User: How does this 82-residue minibinder sit on its target, a PIN domain nuclease from Paenibacillus agaridevorans?

Target: MANRYYADTNVILRILTGDDEAQIQTLVTLFEREAIRLVVTSTVVTELCWILTKYYKFKQEDAGNALLALMEYSDVEFEEEGIIQKSLQEFKRSSLDFVDCYLSAKAIYSRLPVLTWDNDFRKLEAEFYKPEELL

Starting design: MLSREERRRLAREILAVIREGKREGWSPEEIAEALERRFGISFRKAALILFVSLPDESPEERAEVYRLILEALRRWRERRRQ

Folding the sequences together gives this model.
Amino acid sequence: MANRYYADTNVILRILTGDDEAQIQTLVTLFEREAIRLVVTSTVVTELCWILTKYYKFKQEDAGNALLALMEYSDVEFEEEGIIQKSLQEFKRSSLDFVDCYLSAKAIYSRLPVLTWDNDFRKLEAEFYKPEELL
Amino acid sequence: MLSREERRRLAREILAVIREGKREGWSPEEIAEALERRFGISFRKAALILFVSLPDESPEERAEVYRLILEALRRWRERRRQ
Repeated sequence: MANRYYADTNVILRILTGDDEAQIQTLVTLFEREAIRLVVTSTVVTELCWILTKYYKFKQEDAGNALLALMEYSDVEFEEEGIIQKSLQEFKRSSLDFVDCYLSAKAIYSRLPVLTWDNDFRKLEAEFYKPEELL
Repeated sequence: MLSREERRRLAREILAVIREGKREGWSPEEIAEALERRFGISFRKAALILFVSLPDESPEERAEVYRLILEALRRWRERRRQ
């Protein structure tokens, strides 16, 4: 069966952007032979969201949908799948930073509040406090 | 081995089958049968071709395509679990 490999960011970028034909052909061949299965970490997702929106000019909705679709593809798996899925759903329908969406989702799954000065957390689901509120 | 242009043309044809299946209420199995019959490819290979071949479309078309791919893949995985 397929061997599992952590994917670095550029491997996923080739899949989602299609901007290097030789590398794409190699990846397609390996997937067709069932030689590889990719594991995507949360830090790679964070980097992908930034690169897709800032460098490749994807709208947040488009970047979120691409990554959510990739999560449904059988040869790619994500660490913290539930947290990442929730994070991407919030990211794609907002203008919020992915890191904040992720922190909010992780806080909900872990049942911990977020400590932050960032007013953007009023737009997110997690319980949060400013440090001054704890005095 | 398909050229870049041939792969993109196939991706558009695959997308057309998925859109037809959505309009006609096809099951994931019926979509997979149509892909096999028309192109000789599995649903899994069709999904891969769509991922690597369509990001150059207009922003609006890309958004629609990723929504359609997500829906189709989700239905396919759910049916295989049953």

Model: The binder's helix 3 lays Leu48, Phe51 and Val52 across a hydrophobic patch that includes target Ile15, Val28, Phe31 and Tyr73. Helix 4 runs along target Asn65 to Glu72, and salt bridges ring the patch. All structures and effects here are computed, with no experiment confirming them.

User: Good or bad for binding: binder alanine 47 to isoleucine with leucine 48 to alanine?

Model: Bad, by prediction. In helix 3, Ala47 rests against target Tyr73, and Leu48 against target Val28 and Phe31. The candidate has no reliable placement. Crowding at 47 or a cavity at 48 could be responsible.

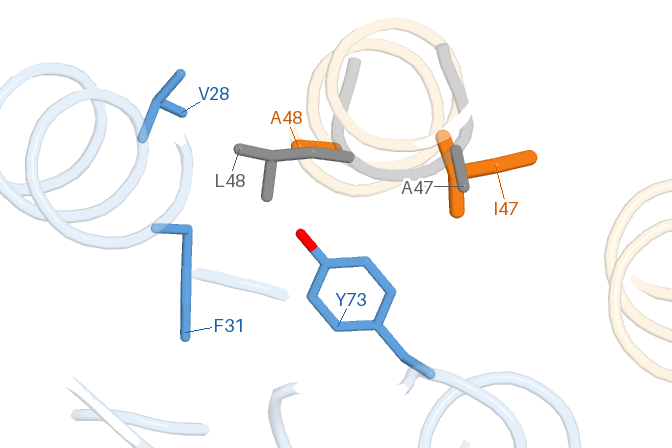
Leucine 48 to alanine and alanine 47 to isoleucine, with old side chains gray, new ones orange, and target Val28, Phe31 and Tyr73 blue. Dashes in these pictures mark polar contacts in a single prediction; some don't hold up in repeat predictions, and the text doesn't count them.

User: Does arginine 7 to isoleucine enhance binding?

Model: No, it reduces predicted binding. Arg7 in helix 1 forms a salt bridge with target Glu21. Isoleucine cannot, and the docking becomes uncertain, suggesting that this charge pair helps position the binder.

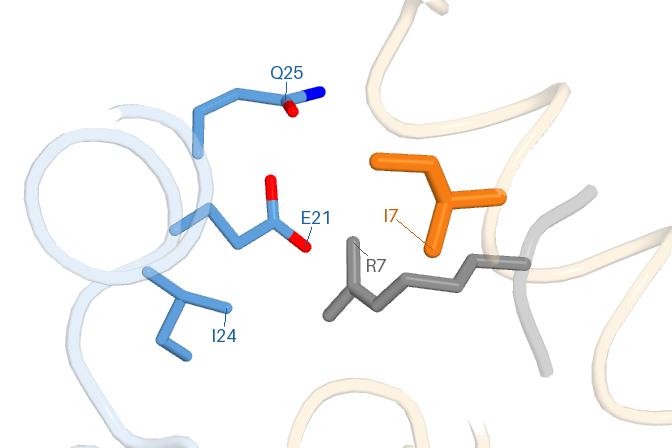
Arginine 7 to isoleucine, with target Glu21, Ile24 and Gln25.

User: Is the binder better or worse with methionine 1, arginine 44 and phenylalanine 51 all changed to leucine?

Model: Worse, as modelled, with no dependable pose. Met1 originally touches target Gln25, Arg44 engages target Asp75 and the Phe31 backbone, and Phe51 nestles among target Ile15, Ala69, Leu70 and Tyr73. Losing either the charge or the ring could matter.

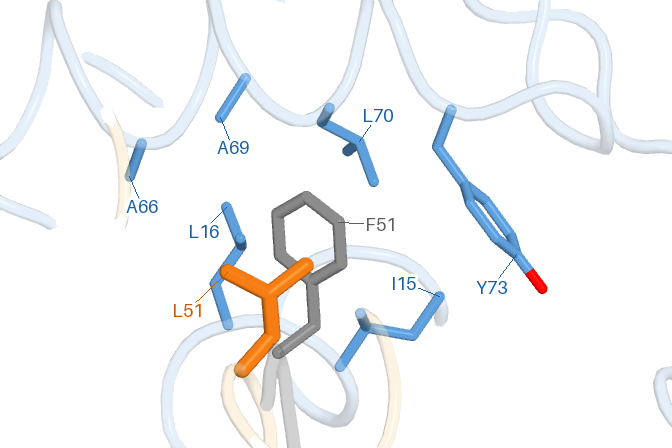
Phenylalanine 51 to leucine, laid onto the earlier pose, with target Ile15, Ala69, Leu70 and Tyr73.

User: Quick check on phenylalanine 51 to methionine, arginine 62 to tyrosine and arginine 77 to glutamine: gain, loss, or wash?

Model: A predicted loss, with the new contacts unresolved. Flexible methionine may fill the hydrophobic patch less well than a ring. In helix 4, Arg62 only grazes target Asp62, but Arg77 has a salt bridge to target Glu72 that glutamine cannot keep.

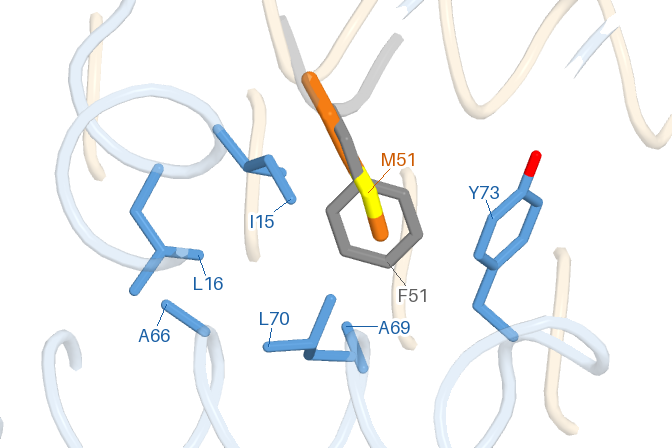
Phenylalanine 51 to methionine, with target Ile15, Ala69, Leu70 and Tyr73.

User: Is arginine 74 to aspartate good or bad?

Model: Bad for predicted binding. Arg74 in helix 4 hardly reaches target Glu72, so direct contact explains little. The candidate's position is uncertain, but aspartate may repel that glutamate.

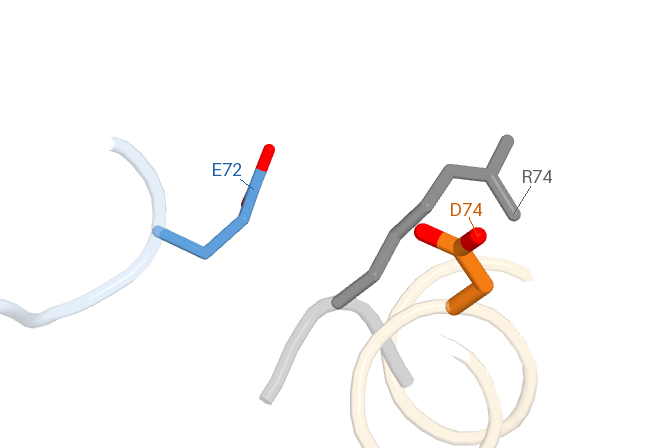
Arginine 74 to aspartate, laid onto the earlier pose, with target Glu72.

User: Does leucine 2 to alanine improve binding?

Model: No, predicted binding is about unchanged. The backbone hydrogen bond between this loop position and target Gln25 fades to a faint touch, while binder Leu48 picks up target Tyr73. The starting sequence remains the working design.

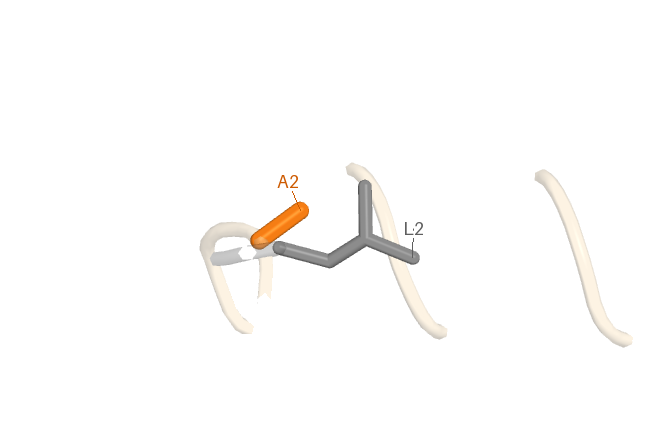
Leucine 2 to alanine, with no target residue close enough to draw.

User: Better or worse with arginine 7 to aspartate, phenylalanine 51 to leucine and arginine 62 to serine?

Model: Worse, by prediction, and not reliably docked. Aspartate puts a like charge where Arg7 pairs with target Glu21, leucine shrinks a central hydrophobic side chain, and serine removes a positive charge near target Asp62. Their effects cannot be separated.

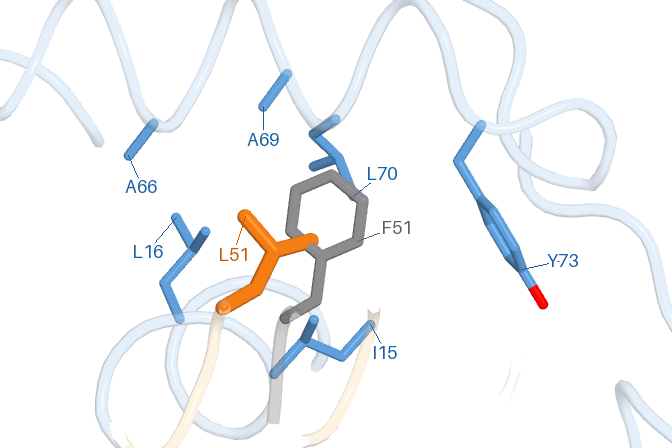
Phenylalanine 51 to leucine, with target Ile15, Ala69, Leu70 and Tyr73.

User: Gain, loss, or wash: leucine 2 to phenylalanine, arginine 74 to isoleucine and arginine 77 to lysine?

Model: A computed wash, so none is kept. Lys77 preserves the salt bridge to target Glu72, and Ile74 leans on that glutamate. Binder Arg62 gains target Phe58, while positions 1 and 2 largely release target Gln25. Either positive side chain seems acceptable at 77.

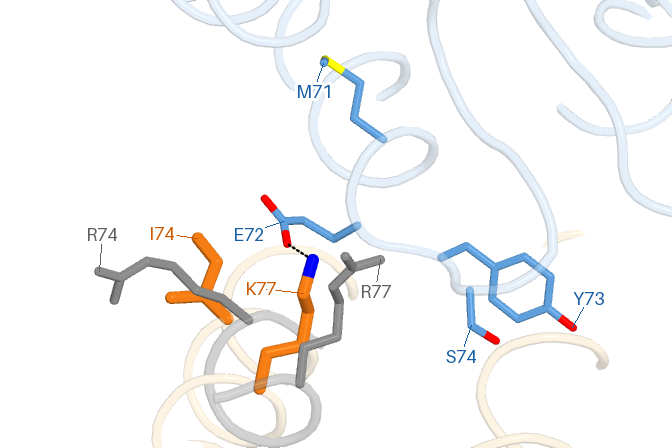
Arginine 77 to lysine and arginine 74 to isoleucine, with target Met71 through Ser74.

User: Does arginine 7 to tyrosine with arginine 77 to methionine enhance binding?

Model: No, expected binding falls, and no clear pose emerges. Neither replacement is charged, so the likely cost is the salt bridges to target Glu21 and Glu72.

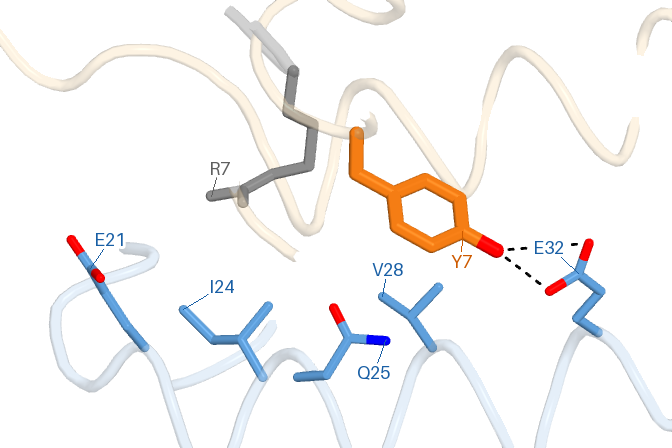
Arginine 7 to tyrosine, with target Glu21, Ile24 and Gln25.

User: Do alanine 63 to glutamate and tyrosine 66 to lysine make a better or worse binder?

Model: A worse one, as modelled, with uncertain placement. Tyr66 in helix 4 hydrogen-bonds to the target's Leu16 backbone and lies against its Asn65 and Ala66, a combination lysine would struggle to copy. Ala63 skims target Asp62, which might repel glutamate.

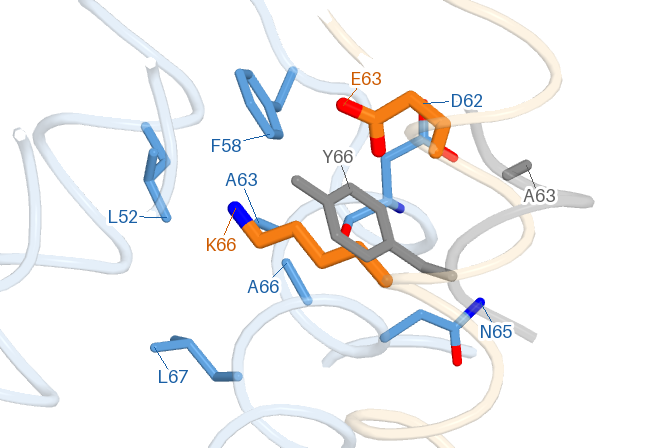
Tyrosine 66 to lysine and alanine 63 to glutamate, laid onto the earlier pose, with target Phe58, Asp62, Asn65 and Ala66.

User: Quick check on leucine 2 to threonine with arginine 7 to tyrosine: gain, loss, or wash?

Model: A predicted loss, without a trustworthy pose. Leu2's bond to target Gln25 appears dispensable in other candidates, so losing Arg7's pairing with target Glu21 is the likelier cause.

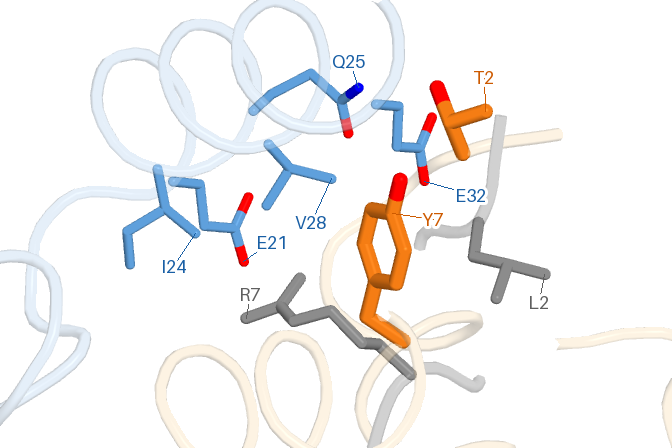
Arginine 7 to tyrosine and leucine 2 to threonine, with target Glu21, Ile24 and Gln25.

User: Good or bad for binding: leucine 70 to glycine?

Model: Good, by a large predicted margin, and this becomes the working design. The binder's Leu70, in helix 4, presses on target Leu68 and Ala69, whereas glycine just brushes target Ala69 and Glu72. Reduced contact does not itself explain the gain, and glycine usually destabilizes helices. Perhaps removing bulk lets the helix settle better against the target.

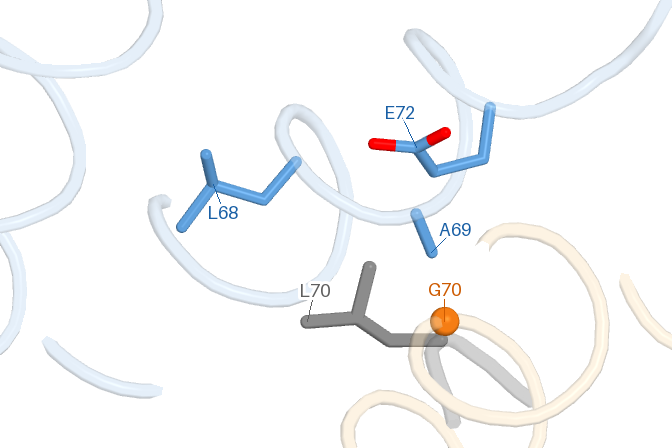
Leucine 70 to glycine, with target Leu68, Ala69 and Glu72.

User: Does binding improve with methionine 1 to phenylalanine, arginine 7 to glutamine and arginine 77 to glutamine?

Model: No, modelled binding drops. Phe1 lets go of target Gln25, and Gln7 hydrogen-bonds there instead of pairing with target Glu21. In the working design, Arg77 bridges to target Glu72 and Glu81 and bonds to the Met71 backbone; Gln77 holds only the Glu72 backbone. Binder Arg74 also loses a bridge to Glu72. Neutral hydrogen bonds seem poor substitutes for these charge pairs.

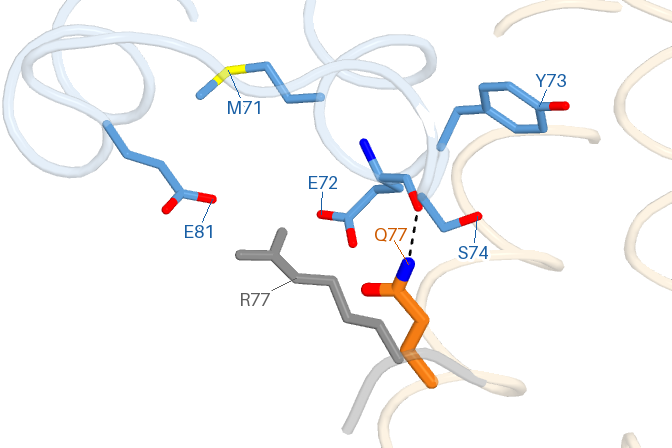
Arginine 77 to glutamine, with target Met71, Glu72 and Glu81.

User: Better or worse with arginine 44 to lysine and alanine 63 to glycine?

Model: Better, by prediction, and both mutations join the working design. Lys44 in helix 3 keeps target Asp75 and Tyr73 but gives up the hydrogen bond to the target's Phe31 backbone. Gly63 remains marginal beside target Asp62, while binder Arg62 gains target Phe58. Trimming helix 4 may help again, though neither mutation is tested alone.

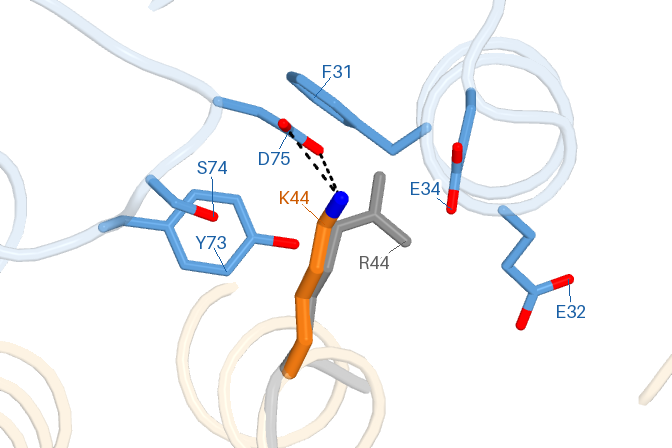
Arginine 44 to lysine, with target Phe31, Tyr73 and Asp75.

User: Leucine 48 to histidine: gain, loss, or wash?

Model: A large predicted loss. Histidine adds hydrogen bonds to target Tyr73 and Asp75 but leaves target Val28. Binder Phe51 gains target Ile15 as binder Val52 loses it, and binder Lys44 and Leu2 lose their holds on target Tyr73 and Gln25, respectively. The new bonds apparently cannot repay placing a polar ring in a hydrophobic patch.

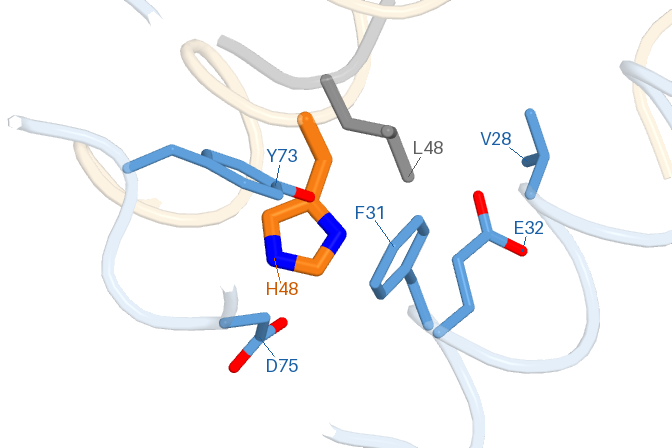
Leucine 48 to histidine, with target Val28, Phe31, Tyr73 and Asp75.

User: Good or bad: phenylalanine 43 to leucine, leucine 54 to asparagine and proline 59 to serine?

Model: Good, as computed, so all three are kept. Positions 43 and 54 in helix 3 make no lasting target contact before or after. Ser59 in helix 4 skims target Asp62, as proline does, and also target Lys59. Binder Phe51 gains target Ile15, while binder Pro55 loses target Gly18. These contacts explain little, so the benefit may be indirect.

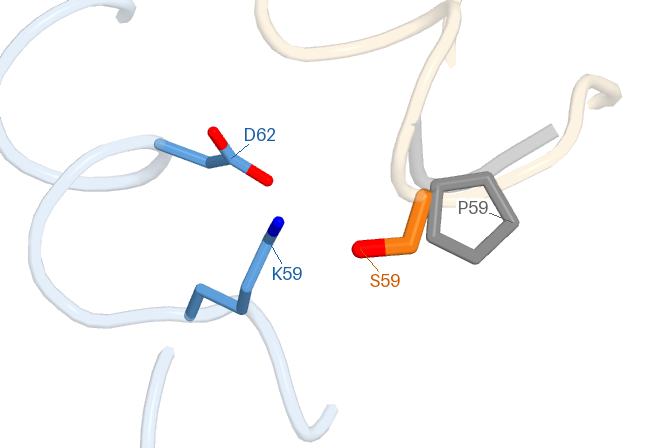
Proline 59 to serine, with target Lys59 and Asp62.

User: Which design comes out best overall?

Model: The one carrying Leu43, Lys44, Asn54, Ser59, Gly63 and Gly70, predicted to bind far better than the start through a confidently modelled interface.

Final design: MLSREERRRLAREILAVIREGKREGWSPEEIAEALERRFGISLKKAALILFVSNPDESSEERGEVYRLIGEALRRWRERRRQ

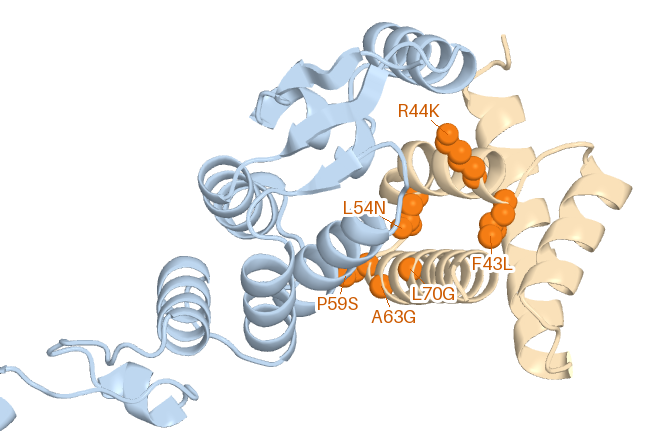
The final complex, with the target pale blue, the binder pale orange and side chains that differ from the start as orange spheres.

User: What does this target want from a binder?

Model: The predictions favor a hydrophobic center, with binder Leu48, Phe51 and Val52 covering target Ile15, Val28, Phe31 and Tyr73, and binder Tyr66 reaching the target's Leu16 backbone. Leu48 has direct support; the case for aromatic rings at 51 and 66 rests on contacts and combined mutations.

Around that center, they favor positive side chains at binder 7, 44, 45 and 77, facing target Glu21, Asp75, Glu32 and Glu72, respectively. Along helix 4, they favor glycine over leucine at 70, and possibly minimal bulk at 63. They disfavor a polar ring at 48, an acid at 74, and giving up the positive charge at 7 or, less certainly, 77.